# Designing a minibinder for holo-[acyl-carrier-protein] synthase

The target is holo-[acyl-carrier-protein] synthase from Clostridia.

Target sequence: MILGIGMDLCQIDRMEKALARPRFLERIYTPEEQARILSAANEKRRHEIAAGLFACKEAVSKALGTGMSGFGFSDISVLPDSLGKPVCTLSGKALEHFRAIGGESIFVTITHESGMAAATAVIEGGTRP

Starting binder: QLNIIDYLNALISAFLKKYNNDDDDDDDDDEKWKAAMKEFRKFMKEMEALAKALQEAQRRRRR

This is the structural model for those sequences.
Amino acid sequence: MILGIGMDLCQIDRMEKALARPRFLERIYTPEEQARILSAANEKRRHEIAAGLFACKEAVSKALGTGMSGFGFSDISVLPDSLGKPVCTLSGKALEHFRAIGGESIFVTITHESGMAAATAVIEGGTRP
Amino acid sequence: QLNIIDYLNALISAFLKKYNNDDDDDDDDDEKWKAAMKEFRKFMKEMEALAKALQEAQRRRRR
């Protein structure tokens, strides 16, 4: 059953200023996410990836019911699977809270449109048919 | 399975496309962003209500 949902928006162009600050990148993204952002084909793509991940982490925190209170952005890792679909993995205090609410699965999506990155997160748990 | 995440993603995509109109003036992008965020908050409340309704329907089938 659905335990929580979250959604968030992030302006892509605001990531330009944020990524100009090295501590932002290091504090918000996991090393694997950082490598993905920095290996993007151009700066526009870099900003899109960073904005999408940021919005996705915010969406996950809302689905957990906490916001980003009590754990860091790096406790939420979002990386593509072999088909390019984003897969969310939790660690640290985010994982602890996920388990505390009875979470079993978490699903995320990321979309870029109209200069914005939008993300949705759904947490499921309990019994499955 | 479903596909609540794909459904919600389709709805948010449609929402964002409302702001893809580029025949606008050279108006301030901050005002567009503020308007989009205001509408987004309403949209989020509707999607949370929908998710709870689906959760309630799923719970009833287990009794």

Nothing here is measured in a lab: every structure is predicted, and every outcome comes from a computed assessment of the interface.

## Mutant 1

What happens when the binder's asparagine 21 changes to aspartate and glutamate 48 to lysine?

Prediction: It ranks about the same, so the starting design remains the current lead. Loop position 21 makes no steady target contact in either form. Lys48 rests against the target's Ile5, which the glutamate only grazes, but binder Ala51 loses its contact there.

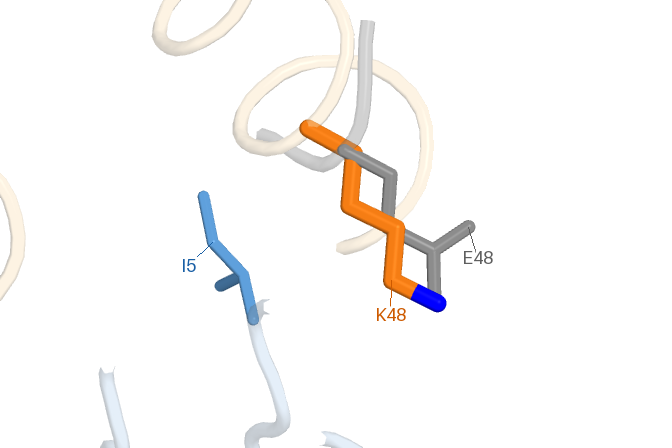
Glutamate 48 to lysine beside target Ile5, with the old side chain gray, the new one orange and the target blue. Dashes in these pictures mark polar contacts in a single prediction; the text goes by what most predictions agree on, which may be fewer bonds.

## Mutant 2

What about serine 13 to glutamine with tryptophan 33 to phenylalanine?

Prediction: The pair is expected to enhance affinity and is kept. The longer Gln13 hydrogen bonds to target Thr111, which serine hardly reaches. Phe33 covers the same target residues as tryptophan (Leu9, Cys10, Gln11 and Met116), suggesting that one ring is enough.

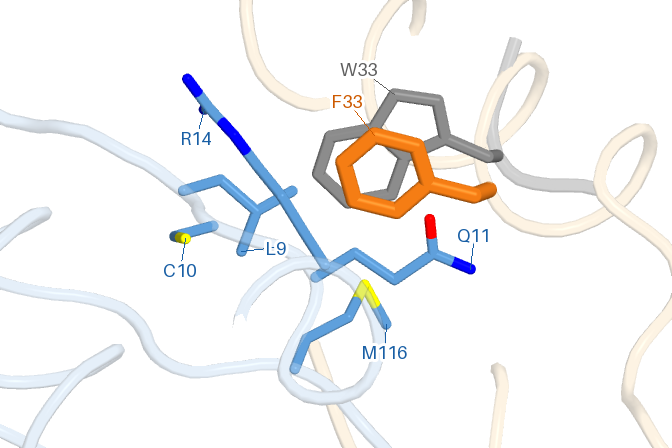
Tryptophan 33 to phenylalanine among target Leu9, Cys10, Gln11 and Met116.

## Mutant 3

How do asparagine 20 to arginine and methionine 47 to isoleucine fare?

Prediction: This mutant ranks better and becomes the current lead. Arg20 keeps the backbone hydrogen bond with target Ser114 and adds a salt bridge to target Glu113. Ile47 lies against target Met7, as methionine does. The new charge pair plausibly helps, though neither swap is tested alone.

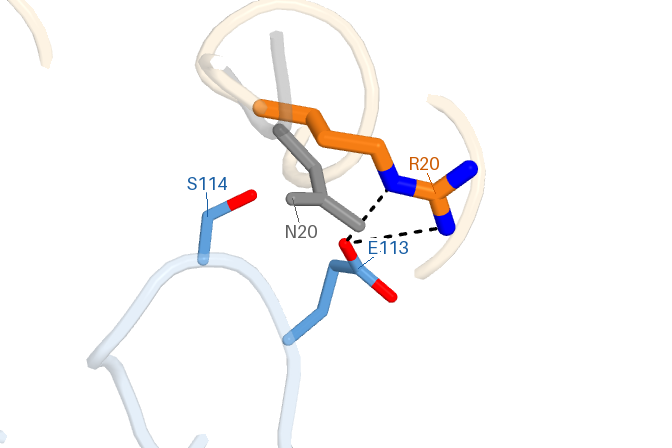
Asparagine 20 to arginine near target Glu113 and Ser114.

## Mutant 4

What follows from isoleucine 12 to alanine and glutamine 13 to methionine, both in helix 1?

Prediction: Little changes in rank, and neither swap is kept. Ala12 gives up most of isoleucine's contact with target Met7 and Ala118, while Met13 still touches target Thr111. The contacts do not explain why the lost packing is tolerated.

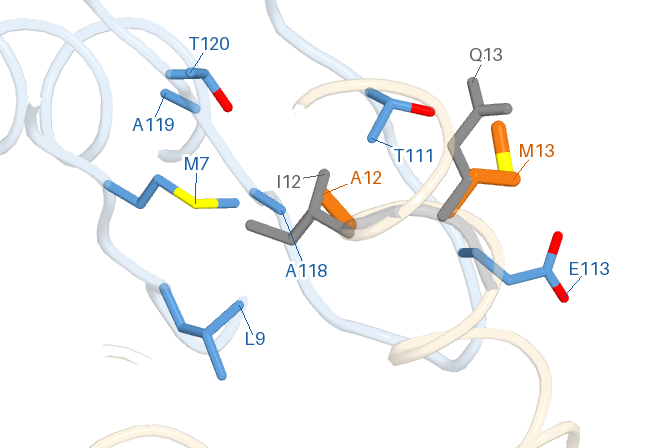
Isoleucine 12 to alanine and glutamine 13 to methionine, with target Met7, Thr111 and Ala118.

## Mutant 5

How does the binder respond to leucine 8 to tryptophan plus asparagine 9 to tyrosine?

Prediction: A large predicted loss leaves the current lead in place. Trp8 contacts target Val122 instead of Thr120, and Tyr9 loses the hydrogen bond to target Thr109. Binder Ile5 and Ile12 also shed contacts, so the bulky rings may crowd helix 1 against the target's strands.

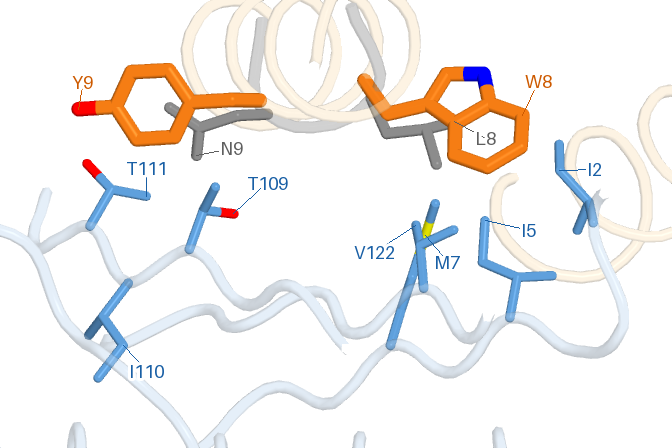
Leucine 8 to tryptophan and asparagine 9 to tyrosine, with target Met7, Thr109 and Val122.

## Mutant 6

What do lysine 17 to glutamate and phenylalanine 33 to methionine do?

Prediction: They rank far worse and are dropped. The binder cannot be placed reliably, so explanations are tentative. Glu17 might repel target Glu113, which the lysine touches, and flexible methionine may cover target Gln11 and Met116 less well than a ring.

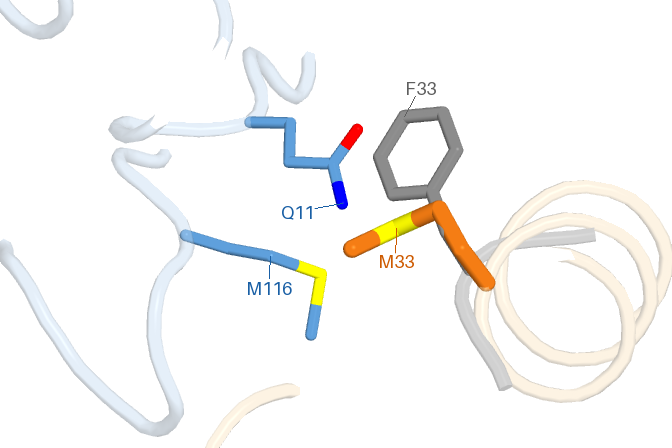
Phenylalanine 33 to methionine, laid onto the earlier pose beside target Gln11 and Met116.

## Mutant 7

What comes of leucine 16 to glutamate with alanine 36 to threonine?

Prediction: This is expected to be a much weaker binder and is set aside. No dependable pose emerges. Both original residues touch target Met116, and Leu16 also meets target Glu113, so a glutamate there could bury a charge beside another acid.

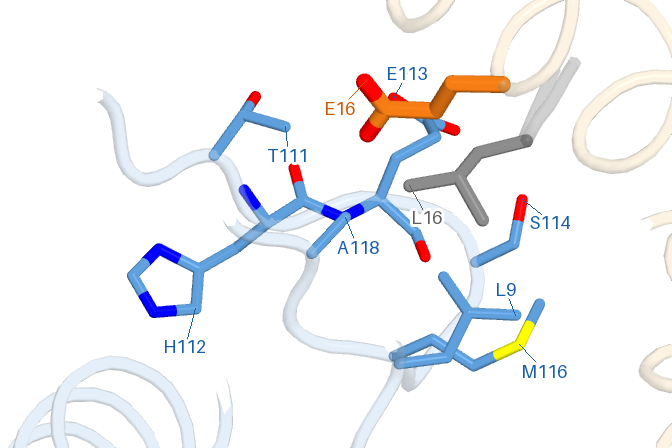
Leucine 16 to glutamate, overlaid on the earlier pose near target Glu113, Ser114 and Met116.

## Mutant 8

Where do phenylalanine 40 to tyrosine and glutamine 55 to valine leave the design?

Prediction: It ranks far worse, and the current lead stands. Its placement is uncertain. Tyrosine adds a hydroxyl that may not suit the site formed by target Met7, Asp8 and Leu9, while valine's side chain cannot replace glutamine's hydrogen bond to the target's Ile2 backbone.

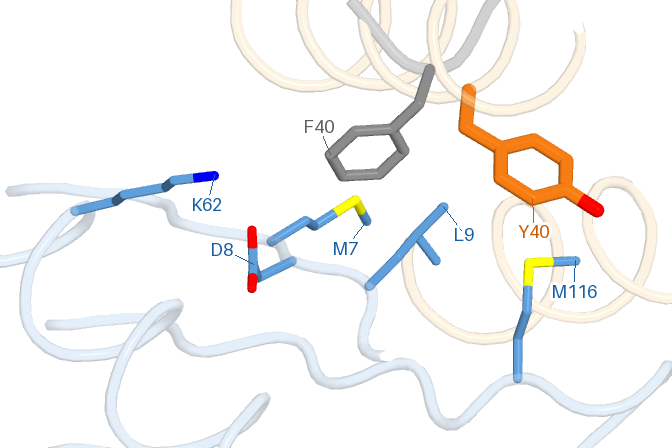
Phenylalanine 40 to tyrosine, superimposed on the earlier pose with target Met7, Asp8 and Leu9.

## Mutant 9

What is the effect of leucine 8 to alanine, aspartate 29 to alanine and methionine 44 to glutamate?

Prediction: A predicted gain carries all three forward. Glu44 retains contact with target Met7 and forms a salt bridge with target Lys62, which may outweigh the packing Ala8 gives up on target Ile5 and Met7. Position 29 only brushes target Gln11 either way.

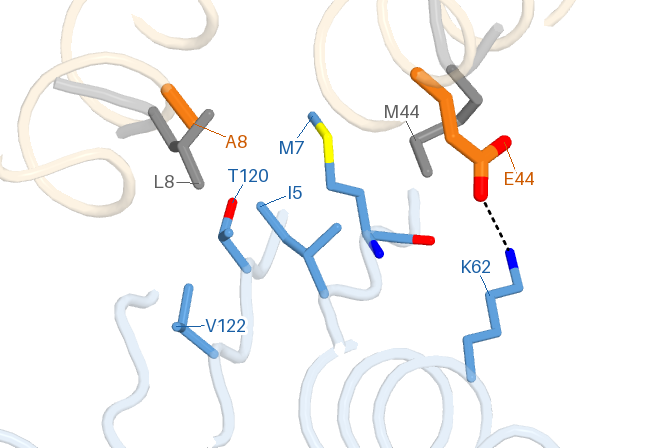
Leucine 8 to alanine and methionine 44 to glutamate, with target Met7, Lys62 and Thr120.

## Mutant 10

What about leucine 16 to isoleucine and arginine 62 to lysine?

Prediction: The swaps are expected to reduce affinity sharply and are discarded. The modelled pose is unreliable. Isoleucine branches nearer the backbone and may fit poorly against target Glu113 and Met116; Arg62's hydrogen bond to target Thr127 may also be lost.

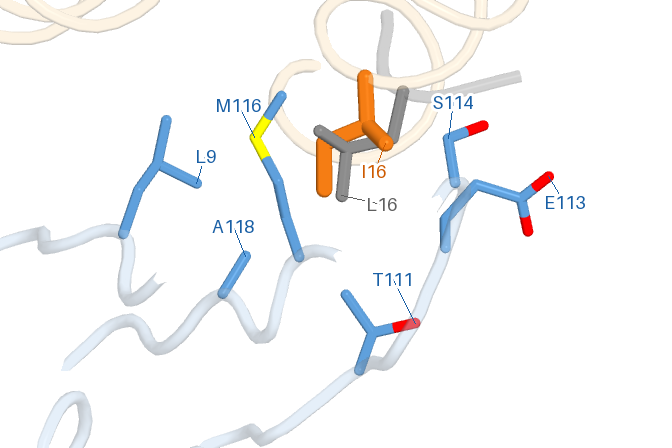
Leucine 16 to isoleucine among target Glu113, Ser114 and Met116.

## Mutant 11

How do asparagine 9 to leucine, phenylalanine 33 to tyrosine and glutamine 58 to methionine perform?

Prediction: They rank far worse, so none is kept. Leu9 adds contact with target Thr111, and Tyr33 hydrogen bonds to the target's Leu9 backbone but leaves Cys10. The cost may lie there or farther along helix 2, where Met58 loses the bond to the target's Ile2 backbone and binder Glu44 loses its salt bridge.

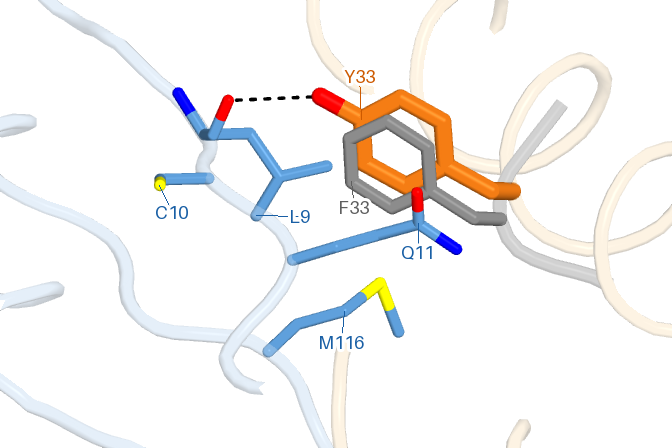
Phenylalanine 33 to tyrosine beside target Leu9, Cys10, Gln11 and Met116.

## Mutant 12

What results from arginine 20 to lysine, methionine 37 to alanine and glutamine 58 to isoleucine?

Prediction: A weaker binder is expected, and the current lead stays. Although still positive, Lys20 makes no salt bridge with target Glu113, so arginine's reach may matter. Ala37 scarcely meets target Leu9, and Ile58 forfeits the bond to the target's Ile2 backbone.

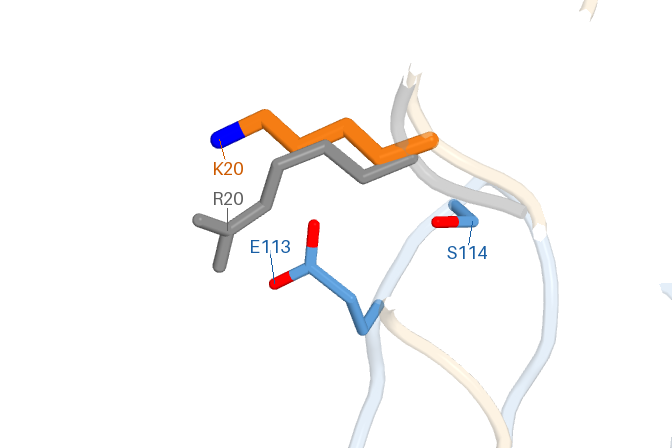
Arginine 20 to lysine near target Glu113 and Ser114.

## Mutant 13

What happens with aspartate 30 to asparagine, phenylalanine 33 to asparagine and alanine 36 to leucine?

Prediction: The predicted loss is large, and the swaps are dropped. Asn30 loses the hydrogen bond to target Gln11, while Leu36 still touches target Met116. Small, polar Asn33 abandons the ring's contacts with target Leu9, Cys10 and Met116, probably leaving that patch poorly covered.

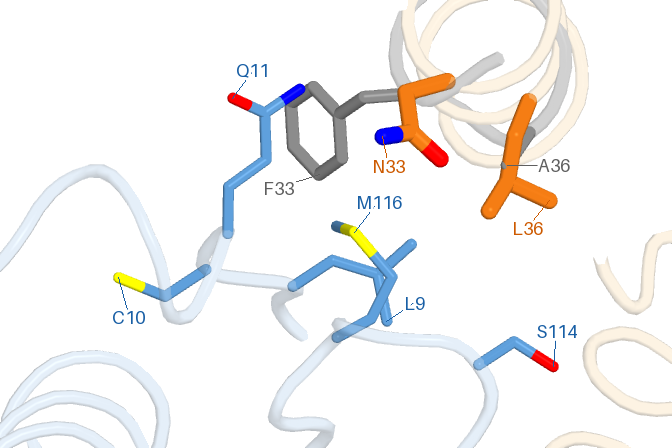
Phenylalanine 33 to asparagine and alanine 36 to leucine, with target Leu9, Gln11 and Met116.

## Mutant 14

How do tyrosine 19 to asparagine and glutamine 58 to valine compare with the current lead?

Prediction: They rank far worse and go no further. Asn19 hardly reaches target Met116, where tyrosine rests, and Val58 loses the bond to the target's Ile2 backbone. Binder Leu16 and Arg20 also lose backbone hydrogen bonds with target Ser114, suggesting that helix 1 shifts.

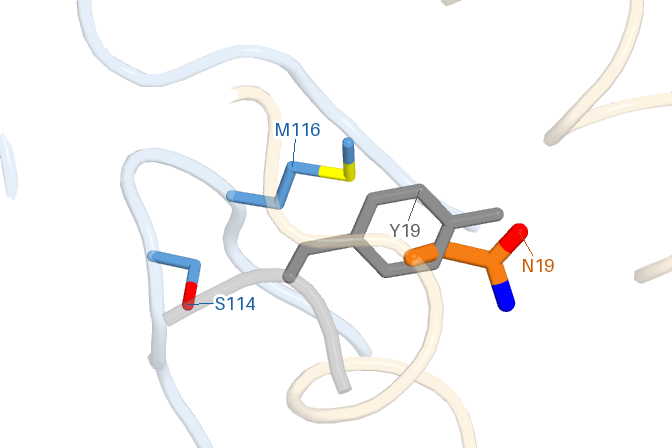
Tyrosine 19 to asparagine beside target Ser114 and Met116.

## Mutant 15

What do leucine 16 to lysine, phenylalanine 40 to isoleucine and glutamine 55 to isoleucine bring?

Prediction: Expected affinity falls steeply, so the current lead holds. No trustworthy pose is found. The swaps plausibly disturb three sites, putting charge against target Met116, removing the ring over target Met7 and Leu9, and removing the amide that bonds to target Ile2.

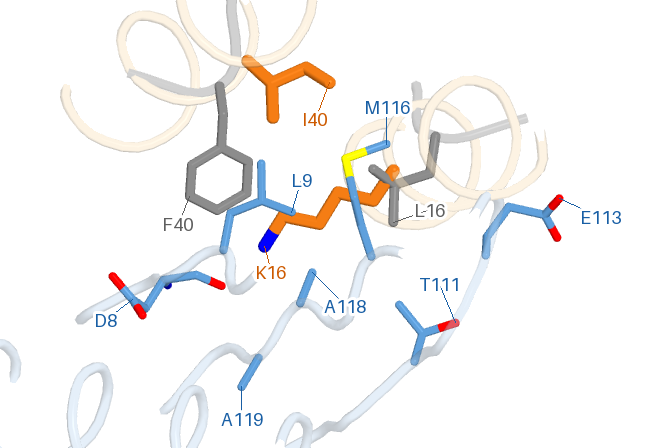
Leucine 16 to lysine and phenylalanine 40 to isoleucine, laid onto the earlier pose with target Leu9, Glu113 and Met116.

## Mutant 16

What about methionine 37 to arginine with phenylalanine 43 to leucine?

Prediction: The mutant ranks better and takes over as the current lead. Arg37 largely gives up contact with target Leu9, but Leu43 settles against target Met7, which phenylalanine only skims. Binder Phe40 also reaches target Ala118, so helix 2 may sit more snugly.

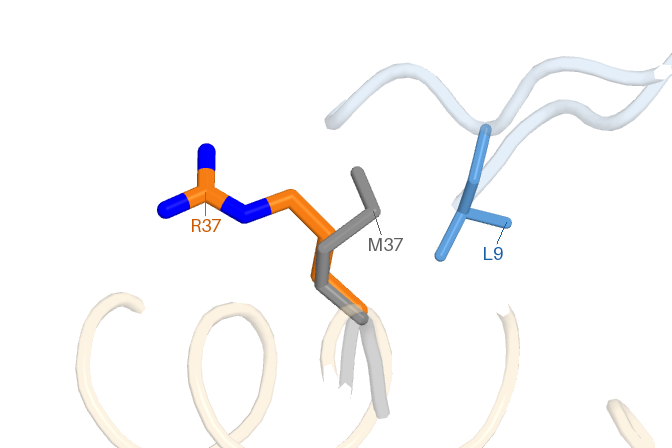
Methionine 37 to arginine near target Leu9.

## Mutant 17

How do arginine 20 to threonine and phenylalanine 33 to glutamine fare?

Prediction: The pair is expected to reduce affinity greatly and is not kept. Thr20 touches target Glu113 and Ser114 without the salt bridge or backbone bond. Gln33 hydrogen bonds to target Gln11, apparently a poor trade for packing against target Leu9, Cys10 and Met116.

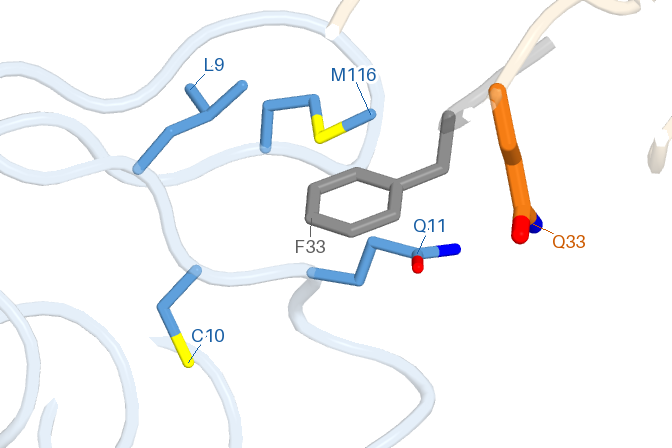
Phenylalanine 33 to glutamine among target Leu9, Cys10, Gln11 and Met116.

## What this target wants from a binder

The best design is mutant 16, which also carries the swaps from mutants 2, 3 and 9. It ranks far better than the start, with a confidently predicted interface.

Final binder: QLNIIDYANALIQAFLKKYRNDDDDDDDADEKFKAARKEFRKLEKEIEALAKALQEAQRRRRR

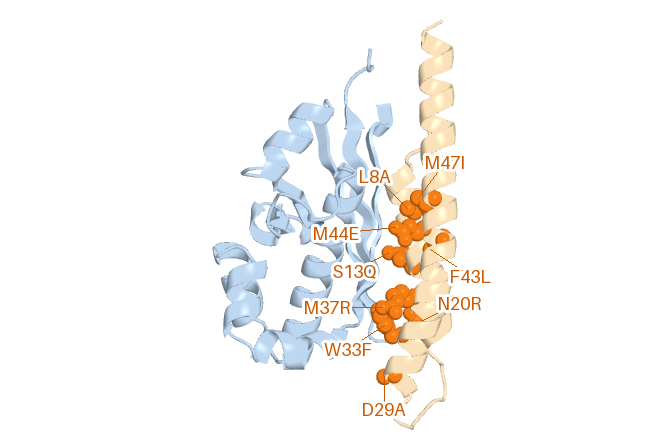
The final complex, with the target pale blue, the binder pale orange and the changed side chains as orange spheres.

The predictions favor two helices that lay nonpolar side chains across the target's strands. Binder Leu16, Tyr19 and Phe33 gather around target Met116, while binder Phe40, Leu43 and Ile47 cover target Met7. Binder Ile4 and Ile5, never varied, add packing around target Val122.

Around this core, the favored polar pairings are binder Arg20 with target Glu113, binder Glu44 with target Lys62, and binder Gln55 and Gln58 with the target's Ile2 backbone. Binder positions 8 and 12 tolerate alanine.

Because swaps always come in groups, advice on single positions is inferred. The predictions disfavor paired bulky rings at binder positions 8 and 9, charge or early branching at 16, smaller polar residues at 19 or 33, and nonpolar replacements for glutamines 55 and 58. Even close substitutes, such as tyrosine at 33 or 40 and lysine at 20, appear only in mutants that rank worse.